# Antibody substitutions against a LytTr domain

The target is the LytTr DNA-binding domain-containing protein of Spirosomataceae bacterium TFI 002.

Target sequence: MKENINITEIMYLEADANYTILHFKSGEKIISGYHLAYHEQQLAEQILLVRPNRKYAVNIDFISECKQDVLRVNQLKIPISRRRKETVRILISKYQVA

Starting Fv, numbered sequentially along each chain: VH: QVQLVESGGGLVQPGRSLRLSCAASGFTFGDYDMHWVRQVPGKGLEWVSGIKWFGNTKVYADFVKGRFTIARDNAKNSLFLQMNSLRAEDTALYYCAKVLRVFGGAVHALDVWGQGTTVTVSS VL: AIQMTQSPSSLSASVGDRVTITCRTSQTGGSSLNWYQQKPGKAPKLLIYDTSKLHSGVPSRFSGSGYGTDFTLTISSLQPEDFATYFCQQYYNNRLAFGQGTKVEIK

Predicted starting complex, target first:
């Protein structure tokens, strides 16, 4: 990553047809011609991305709430697909403050 | 009783090496990012290095320039800093510190610190 | 490299005074800013995380705020136990940086 992009402030990635939208804490967006999976791979050693479904990859640092079937990032509610519920719950359980 | 205890400091000549250790207890060590921070007596805090709980990601302050290596052994609840090619300006009190994890924040605050171990680099 | 500048470098105040310490960073982009208290001979203690959230056990007289590159720590009514040095800290691209510190002395 170039030094002028703060990757630790990426809140989530959103798949949009053949593109990926990178959403930042600042509200800034970057539109990429690469698929979501490409960005997941490039970022894997720097931030921990959680996949609740095929449309979103969420930086675990920005998850504000996790209820049974939904992750919340600020005001955005992201459904957790049935196949991913257990995996997401295990990963998130390491992040709680009791 | 979350606790971090540093050891391995001492008096060494310039150009020599030391290995610092940090023993952790009272929490699941492998689940947390860890950092080394140093402080010259009477001066401010200076970040040295960090290691992520996931992957093999290690980060270093620019002044390290390949001389130090951070490592962790999760089975032994231990964090390490291998310091090679020591210089007089590396003289400081070295702390290990644990990153706070909470929902809903890009939070990389250091919520638990050890009491530090002193490194003195002098002829 | 991240430049962080605290103001003032030191101050003297009386018990009961409102004290404000500022921290200015060279990096924008909404990175979390954290505040620490350090008493002589002791390790730093976390006070405020993520700009404005009180860490467990921290008295409510401490508060934090900030926007962009400018952040403040406020002690609404200074107590004798608040005599200490205060540090701000930012996180950017997996790196940490600390301000130079502000020493608070009780008159």
């Amino acid at each position: 990553m170039k030094e002028n992009i703060n990757i630790t402030e990426i809140m989530y990635l959103e798949a949009d047809a053949n593109y990926t939208i990178l959403h930042f804490k600042s509200g800034e967006k970057i539109i990429s011609g690469y698929h979501l999976a490409y960005h997941e791979q490039q970022l894997a050693e720097q931030i921990l991305l959680v996949r609740p479904n095929r449309k979103y990859a969420v930086n675990i640092d920005f998850i504000s709430e996790c209820k049974q079937d939904v992750l919340r990032v600020n005001q955005l509610k992201i459904p957790i697909s049935r196949r991913r519920k257990e995996t997401v719950r295990i990963l998130i359980s390491k992040y709680q403050v009791a | 009783q979350v606790q971090l205890v540093e050891s391995g400091g001492g008096l060494v000549q310039p150009g020599r090496s030391l290995r610092l250790s940090c023993a952790a207890s009272g929490f699941t060590f492998g689940d947390y990012d860890m950092h080394w921070v140093r402080q010259v007596p009477g001066k401010g805090l200076e970040w040295v290095s960090g290691i992520k709980w996931f992957g093999n990601t290690k980060v270093y302050a620019d002044f390290v320039k390949g001389r130090f290596t951070i490592a962790r052994d999760n089975a032994k609840n231990s964090l390490f800093l291998q310091m090679n090619s020591l210089r007089a300006e590396d003289t400081a009190l070295y702390y290990c510190a644990k990153v706070l994890r909470v929902f809903g924040g890009a939070v990389h605050a250091l919520d638990v610190w050890g009491q530090g171990t002193t490194v003195t680099v002098s002829s | 490299a991240i430049q962080m500048t605290q103001s003032p470098s030191s101050l003297s105040a009386s018990v009961g005074d409102r004290v404000t310490i500022t921290c200015r960073t060279s990096q924008t982009g909404g990175s979390s800013l954290n505040w620490y208290q350090q008493k002589p001979g002791k390790a730093p203690k976390l006070l405020i995380y993520d700009t404005s959230k009180l860490h467990s056990g921290v008295p409510s007289r401490f508060s934090g705020s900030g926007y962009g590159t400018d952040f403040t720590l406020t002690i609404s009514s200074l107590q004798p136990e608040d005599f200490a040095t205060y540090f701000c800290q930012q996180y950017y691209n997996n790196r940490l940086a600390f301000g130079q510190g502000t020493k608070v002395e009780i008159k």

All structures here are computer models, and all binding effects are predicted from them rather than measured.

## 1. Substitutions in both chains

Q: What do VH p.Asp31Glu and p.Phe54Arg do alongside VL p.Tyr91Phe and p.Asn93Met? VH Asp31 grazes target Lys94, VH Phe54 rests on target Ile47 and Leu48, and VL Tyr91 on target Thr8. VL Asn93 hydrogen-bonds with target residues Ile5 through Thr8.

A: The design ranks far below its parent, the starting Fv, and has no reliable pose. Putting charge against a hydrophobic patch and removing a hydrogen-bonding amide could both contribute.

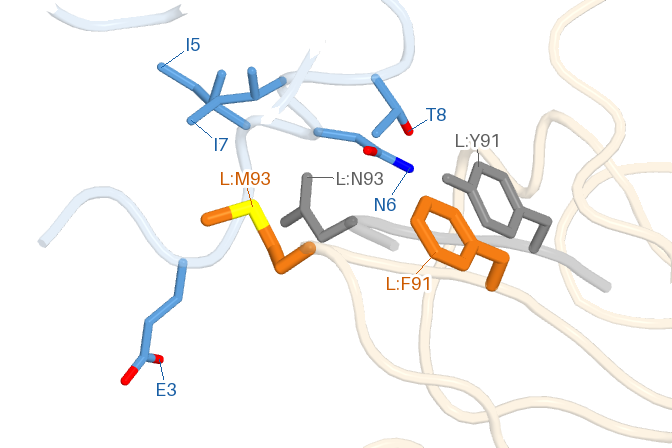
VL p.Asn93Met and p.Tyr91Phe near target Ile5 through Thr8, with old side chains gray, new ones orange and target residues blue. In every panel, a dashed line is a polar contact in that particular model; a bond that most other predictions lack is treated as absent in the text.

## 2. CDR-L2 and CDR-L3

Q: VL Asp50 forms a salt bridge with target Lys25, and VL Asn94 hydrogen-bonds to the backbone of target Gln46. How do VL p.Asp50Glu and p.Asn94Ser fare?

A: They score below the parent, leaving the pose uncertain. Charge and polarity are preserved, so side-chain length may matter at one or both sites.

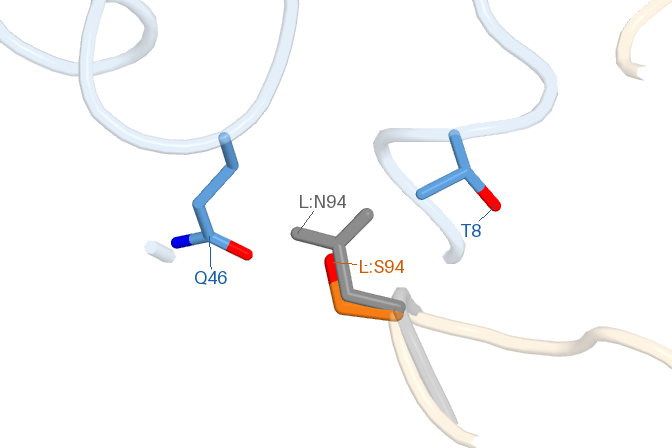
VL p.Asn94Ser with target Thr8 and Gln46.

## 3. VL position 93

Q: What follows from VL p.Asn93Tyr alone? The asparagine side chain hydrogen-bonds to the backbone of target Ile5 and Ile7.

A: The modelled interface deteriorates, and no dependable pose emerges. A compact amide can both donate and accept hydrogen bonds along an exposed backbone, a geometry that bulky tyrosine probably cannot copy.

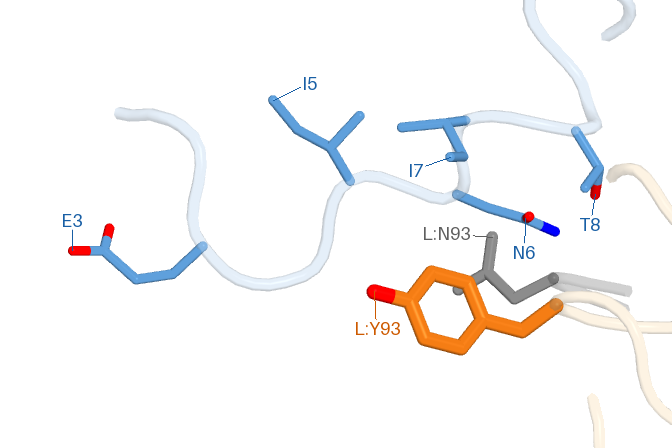
VL p.Asn93Tyr beside target Ile5, Asn6, Ile7 and Thr8.

## 4. CDR-L1 and CDR-L3

Q: The backbone of VL Gly30 hydrogen-bonds to target Lys25, while VL Tyr92 lies against target Asn6. What happens with VL p.Gly30Glu and p.Tyr92His?

A: This design ranks lower. VL Glu30 only brushes target Lys25, and VL His92 only brushes target Asn6 and Glu9. Other losses include VL Asp50's salt bridge and VL Asn93's bond to target Ile5, suggesting that the light chain sits less snugly.

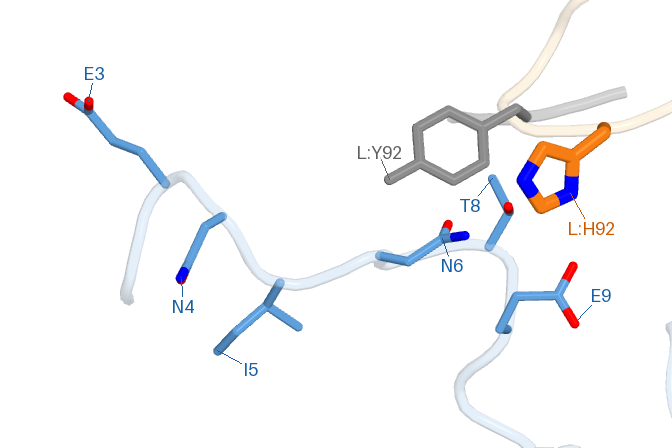
VL p.Tyr92His near target Asn4, Asn6 and Glu9.

## 5. The heavy-chain loops and CDR-L3

Q: How do VH p.Asp31Gln, p.Thr57Lys and p.Arg101Val combine with VL p.Asn93Tyr? VH Asp31 skims target Lys94, and VH Thr57 bonds to target Glu45's backbone. VH Arg101 bonds to target Lys94's backbone and leans on target Tyr95, while VL Asn93 holds target Ile5 and Ile7.

A: The combination scores far below the parent, without a credible pose. VL Tyr93 is already unfavorable alone, and lost heavy-chain hydrogen bonds may add to the cost.

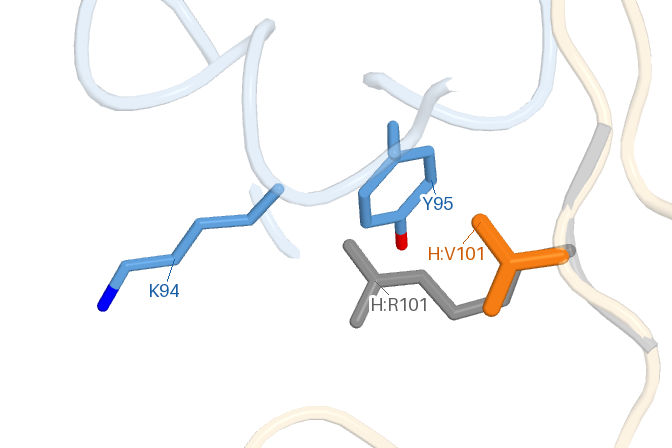
VH p.Arg101Val laid onto the parent's pose, with target Lys94 and Tyr95.

## 6. CDR-H2 and CDR-H3

Q: VH Gly55 has no stable target contact, whereas VH Phe103 nestles against target Ile63, Ser64, Ile92 and Gln96. What comes of VH p.Gly55Arg and p.Phe103Arg?

A: The modelled interface improves, and this design becomes the parent. VH Arg55 lies against the helical target residue Ala44 and hydrogen-bonds to its backbone, while VH Arg103 retains only the packing on target Ser64. The added reach at position 55 is a plausible explanation, but neither substitution is tested alone.

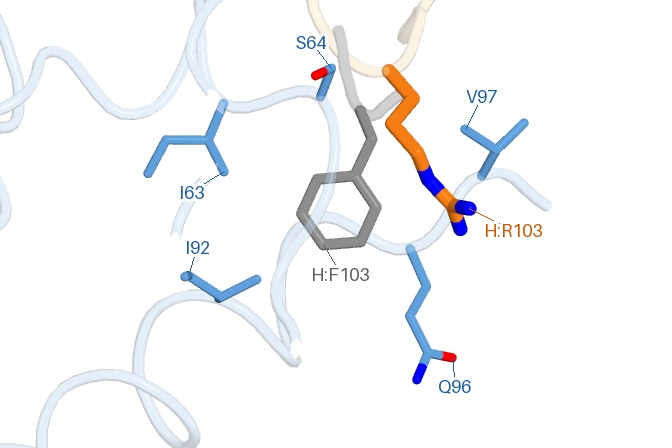
VH p.Phe103Arg among target Ile63, Ser64, Ile92 and Gln96.

## 7. VH positions 57 and 103

Q: What is the effect of VH p.Thr57Asn with p.Arg103Tyr? The threonine packs against target Glu45 and bonds to its backbone, and the arginine contacts target Ser64.

A: The design ranks much lower and cannot be placed with confidence. Asparagine may miss the bond that threonine makes, or the tyrosine ring may fit poorly.

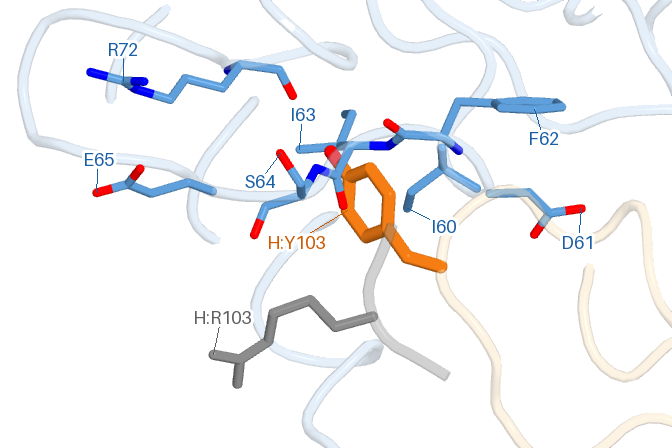
VH p.Arg103Tyr laid onto the parent's pose, near target Ile63, Ser64 and Glu65.

## 8. CDR-H2 and the light chain

Q: VH Phe54 covers target Gln46 through Leu48, VL Gly29 and Gly30 graze target Glu9, and VL Asn93 bonds with target Ile5 through Thr8. How do VH p.Phe54Tyr and VL p.Gly29Tyr, p.Gly30Tyr and p.Asn93Asp perform?

A: The modelled interface deteriorates sharply, leaving no trustworthy pose. Aspartate lacks asparagine's side-chain hydrogen-bond donor, and rings replacing glycines could crowd CDR-L1, although these effects cannot be separated.

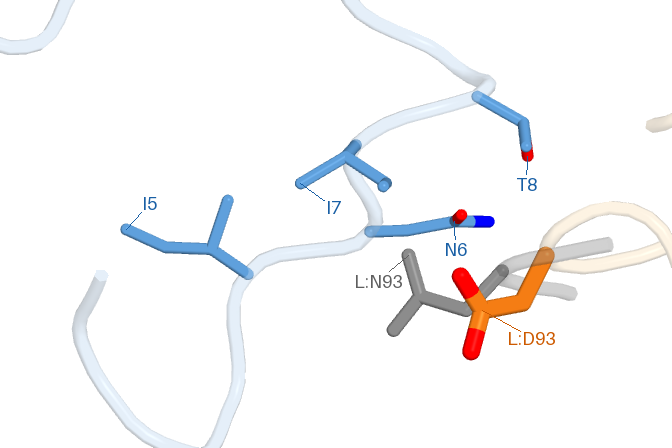
VL p.Asn93Asp alongside target Ile5 through Thr8.

## 9. Revisiting VH 55 and 103

Q: What if the reversions VH p.Arg55Gly and p.Arg103Phe accompany VH p.His108Asp and VL p.Tyr92Phe? The arginines contact target Ala44 and Ser64 respectively, VH His108 lightly touches target Asp61, and VL Tyr92 rests on target Asn6.

A: This scores far below the parent, with an unresolved pose. Besides undoing the earlier gain, it puts an acid near target Asp61, where repulsion is plausible.

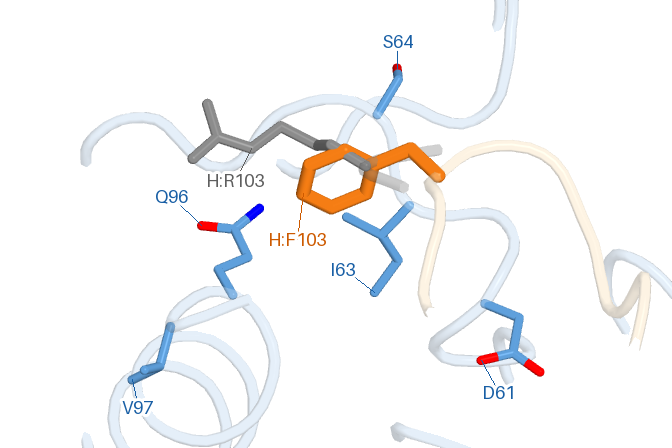
VH p.Arg103Phe with target Ile63, Ser64 and Gln96.

## 10. Within CDR-L1

Q: VL Gly29 and Ser32 make only glancing contact with target Glu9. What do VL p.Gly29Asn and p.Ser32Arg bring?

A: They bring a far lower rank and no convincing pose. Arginine might be expected to suit a nearby glutamate, and the parent's faint contacts do not explain the drop. The loop may need small residues.

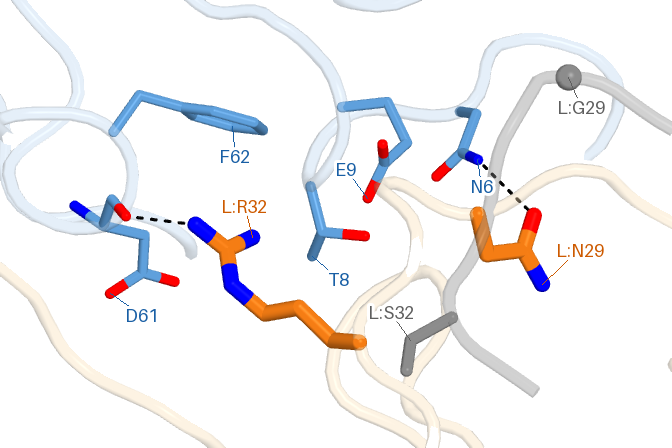
VL p.Ser32Arg and p.Gly29Asn near target Asn6, Thr8 and Glu9.

## 11. VH position 103

Q: How does VH p.Arg103Met, at the residue lying against target Ser64, compare with the parent?

A: The two rank about level, and the parent stays. Methionine contacts both target Ile63 and Ser64. Nearby, VH Ala106 gains packing on target Asp61 while VH Gly105 loses its backbone bond to that residue. Positive charge at position 103 seems dispensable in this parent.

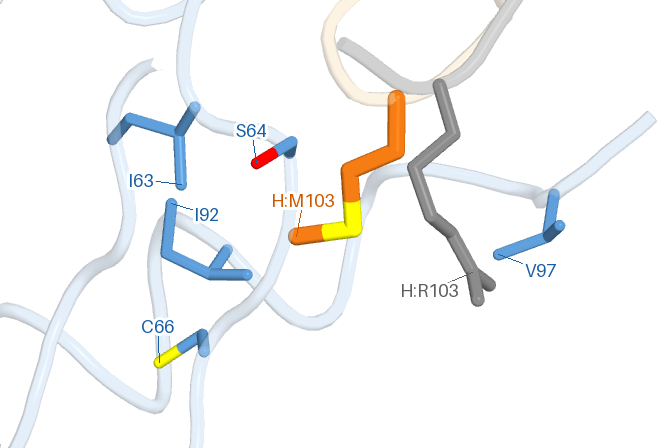
VH p.Arg103Met beside target Ile63 and Ser64.

## 12. VL position 91

Q: The ring of VL Tyr91 sits against target Thr8, in a short helix. What does VL p.Tyr91Glu do?

A: It scores above the parent and is carried forward. Glutamate keeps the packing and adds a hydrogen bond to target Thr8, apparently outweighing the like charge of nearby target Glu9. The wider interface shifts too: VH Arg101 and Arg103 gain bonds to the backbone of target Tyr95 and Val97 respectively, though VL Asn93 loses its bond to target Thr8.

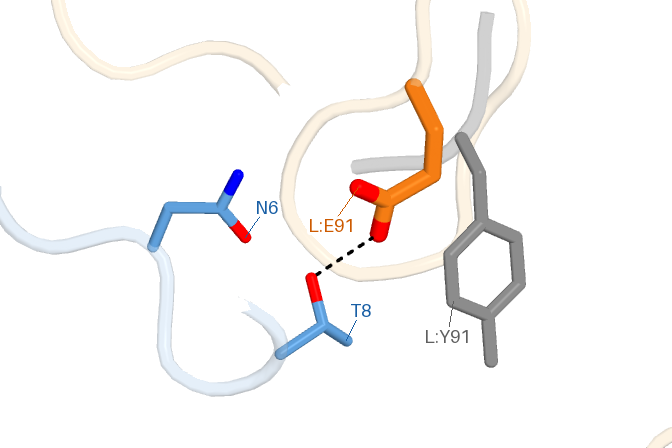
VL p.Tyr91Glu with target Asn6 and Thr8.

## 13. CDR-H1, CDR-H2 and CDR-L3

Q: What results from VH p.Asp33Ser, p.Lys52Leu and p.Trp53Tyr with VL p.Tyr92Phe? VH Asp33 has no lasting contact, VH Lys52 skims target Gln46, and VH Trp53 leans on target Tyr95. VL Tyr92 bonds to target Asn4's backbone and covers target Ile5 and Asn6.

A: The design ranks higher and becomes the parent. VH Leu52 packs against target Gln46, and VH Tyr53 still meets target Tyr95 while hydrogen-bonding to target Asp61. VL Phe92 gives up its hydrogen bond but lies along target Asn4 through Asn6, and VH Ser33 has no lasting contact. Closer packing and the new hydroxyl may both help, but no single substitution can take the credit.

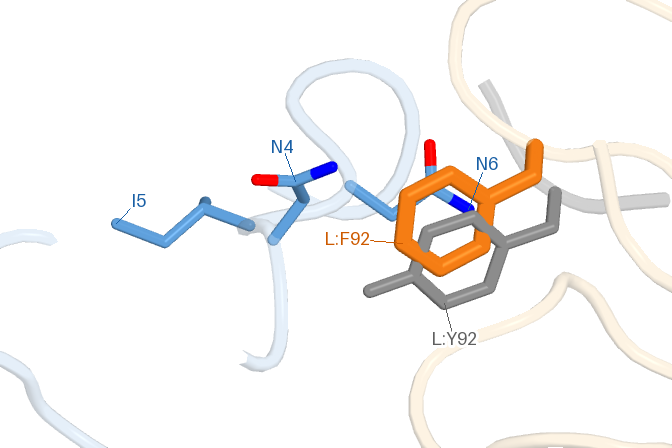
VL p.Tyr92Phe along target Asn4, Ile5 and Asn6.

## 14. Heavy-chain arginines and VL 92

Q: VH Arg55 bonds to target Ala44, VH Arg101 now forms a salt bridge with target Asp61, and VH Arg103 bonds to target Gln96 and Val97. VL Phe92 covers target Asn4 through Asn6. Where do VH p.Arg55Lys, p.Arg101Met and p.Arg103Ser plus VL p.Phe92His lead?

A: The modelled interface deteriorates severely, and the pose is in doubt. Removing these guanidinium groups together probably sacrifices hydrogen bonds as well as the salt bridge.

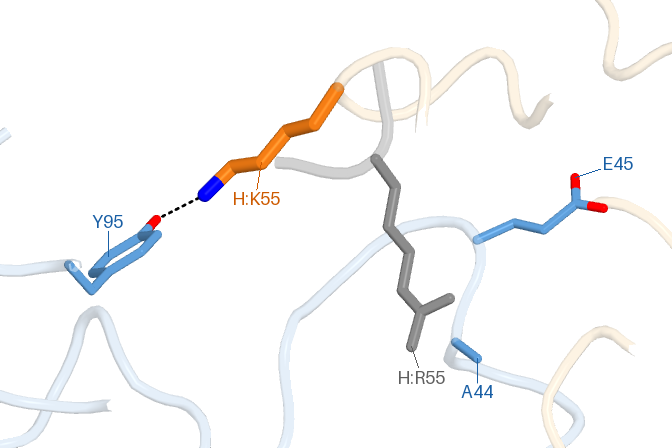
VH p.Arg55Lys near target Ala44, Glu45 and Tyr95.

## 15. CDR-H3 and CDR-L3

Q: How do VH p.Arg101Tyr and p.His108Asp fare with VL p.Phe92Leu and p.Asn93His? VH Arg101 pairs with target Asp61, VH His108 contacts target Thr8, and VL Phe92 and Asn93 together hold target Asn4 through Ile7.

A: They rank far lower, with no reliable pose. The salt-bridging charge is removed and the backbone-binding amide replaced, and either could be costly.

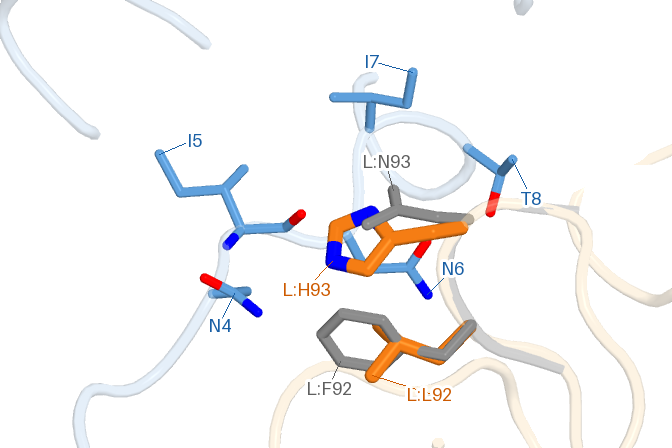
VL p.Asn93His and p.Phe92Leu laid onto the parent's pose, beside target Asn4 through Thr8.

## 16. CDR-H3 and the light chain

Q: VH Arg103 contacts target Ser64, Gln96 and Val97. VL Gln27 and Ser32 graze target Asn4 and Lys25 respectively, and VL Phe92 spans target Asn4 through Asn6. What follows from VH p.Arg103Tyr with VL p.Gln27His, p.Ser32Arg and p.Phe92Ile?

A: The design scores well below the parent, its placement uncertain. VH Tyr103 and VL Arg32 each appeared in an earlier large drop, which casts suspicion on them without isolating either.

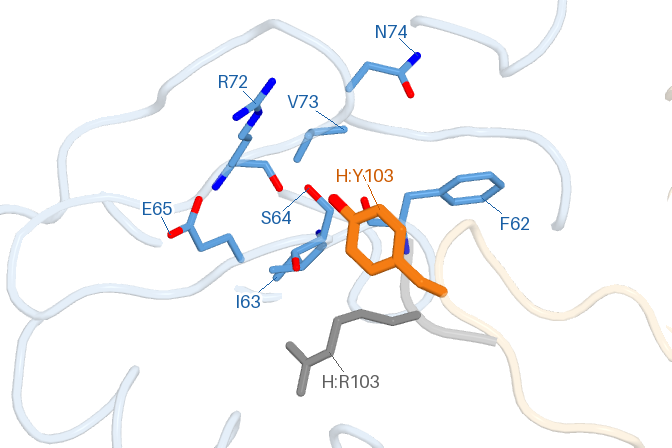
VH p.Arg103Tyr laid onto the parent's pose, near target Ile63, Ser64 and Arg72.

## 17. VL position 31

Q: VL Ser31 just reaches target Asn6 and Glu9. What is the effect of VL p.Ser31Gly?

A: The rank is essentially unchanged, so the parent is kept. Glycine makes the same faint contacts, and neighboring VL Ser32 gains a hydrogen bond to target Lys25. The hydroxyl at position 31 appears to contribute little.

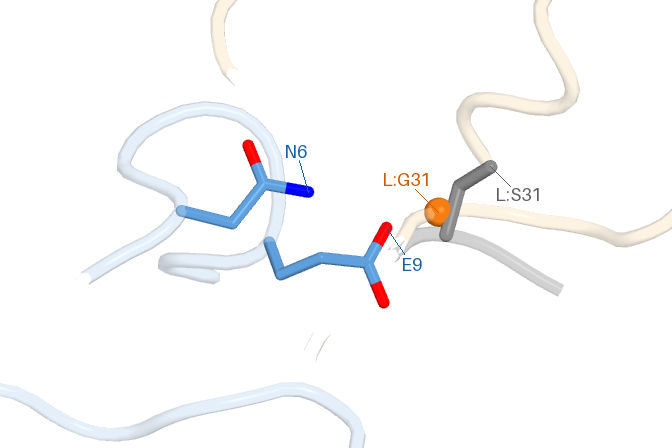
VL p.Ser31Gly near target Asn6 and Glu9.

## 18. Revisiting VL 93

Q: VL Asn93 bonds to the backbone of target Ile5 and Ile7 through its side chain, and to target Asn6 through its own backbone. How does VL p.Asn93Val compare?

A: It ranks lower. Valine keeps the bond to target Asn6 and packs against target Ile7, but cannot make the side-chain hydrogen bonds. VH Ala106 and His108 also lose packing on target Asp61 and Thr8 respectively. As with tyrosine, the missing amide is the likely cause.

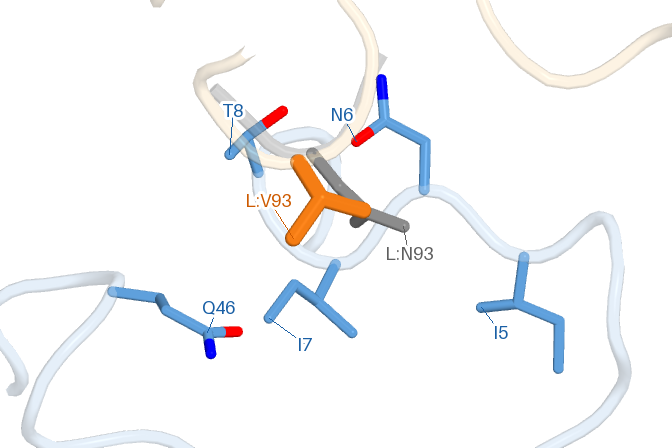
VL p.Asn93Val with target Ile5, Asn6 and Ile7.

## The final design and what the target favors

Design 13 is the best overall, ranking far above the start with a confidently modelled interface. It carries VH p.Asp33Ser, p.Lys52Leu, p.Trp53Tyr, p.Gly55Arg and p.Phe103Arg, plus VL p.Tyr91Glu and p.Tyr92Phe.

Final sequence: VH: QVQLVESGGGLVQPGRSLRLSCAASGFTFGDYSMHWVRQVPGKGLEWVSGILYFRNTKVYADFVKGRFTIARDNAKNSLFLQMNSLRAEDTALYYCAKVLRVRGGAVHALDVWGQGTTVTVSS VL: AIQMTQSPSSLSASVGDRVTITCRTSQTGGSSLNWYQQKPGKAPKLLIYDTSKLHSGVPSRFSGSGYGTDFTLTISSLQPEDFATYFCQQEFNNRLAFGQGTKVEIK

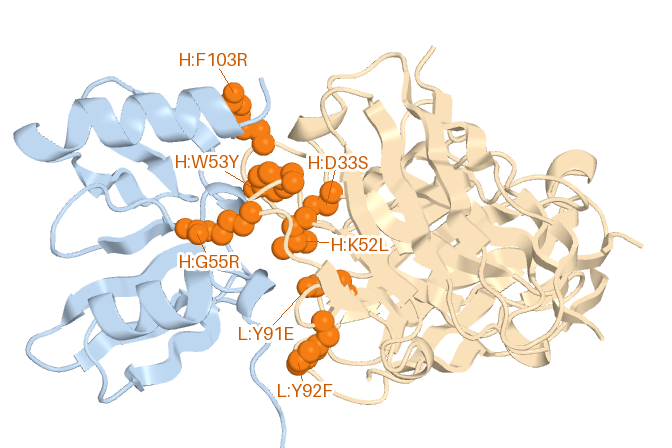
The final complex, with the target pale blue, the binder pale orange and side chains that differ from the start as orange spheres.

The predictions favor polar groups that reach the target's exposed backbone. Along target Asn4 through Thr8, the clearest preferences, each tested singly, are asparagine at VL 93 and hydrogen-bonding glutamate at VL 91. Phenylalanine at VL 92 supplies packing beside them.

Other preferences rest on modelled contacts and combined substitutions. Target Ala44 through Leu48 suits hydrophobic VH Leu52 and Phe54, with backbone bonds from VH Arg55, VH Thr57 and VL Asn94. Target Asp61 takes a salt bridge from VH Arg101 and a hydrogen bond from VH Tyr53, while VH Gly104 and Gly105 pair with the target backbone at Ile63 and Asp61. Target Lys25 pairs with VL Asp50. A long, flexible side chain suits VH 103, where methionine matches arginine in an earlier parent.

The predictions disfavor replacing VL Asn93. More tentatively, they argue against larger side chains in CDR-L1, aspartate at VH 108, tyrosine at VH 103 and the loss of VH Arg101.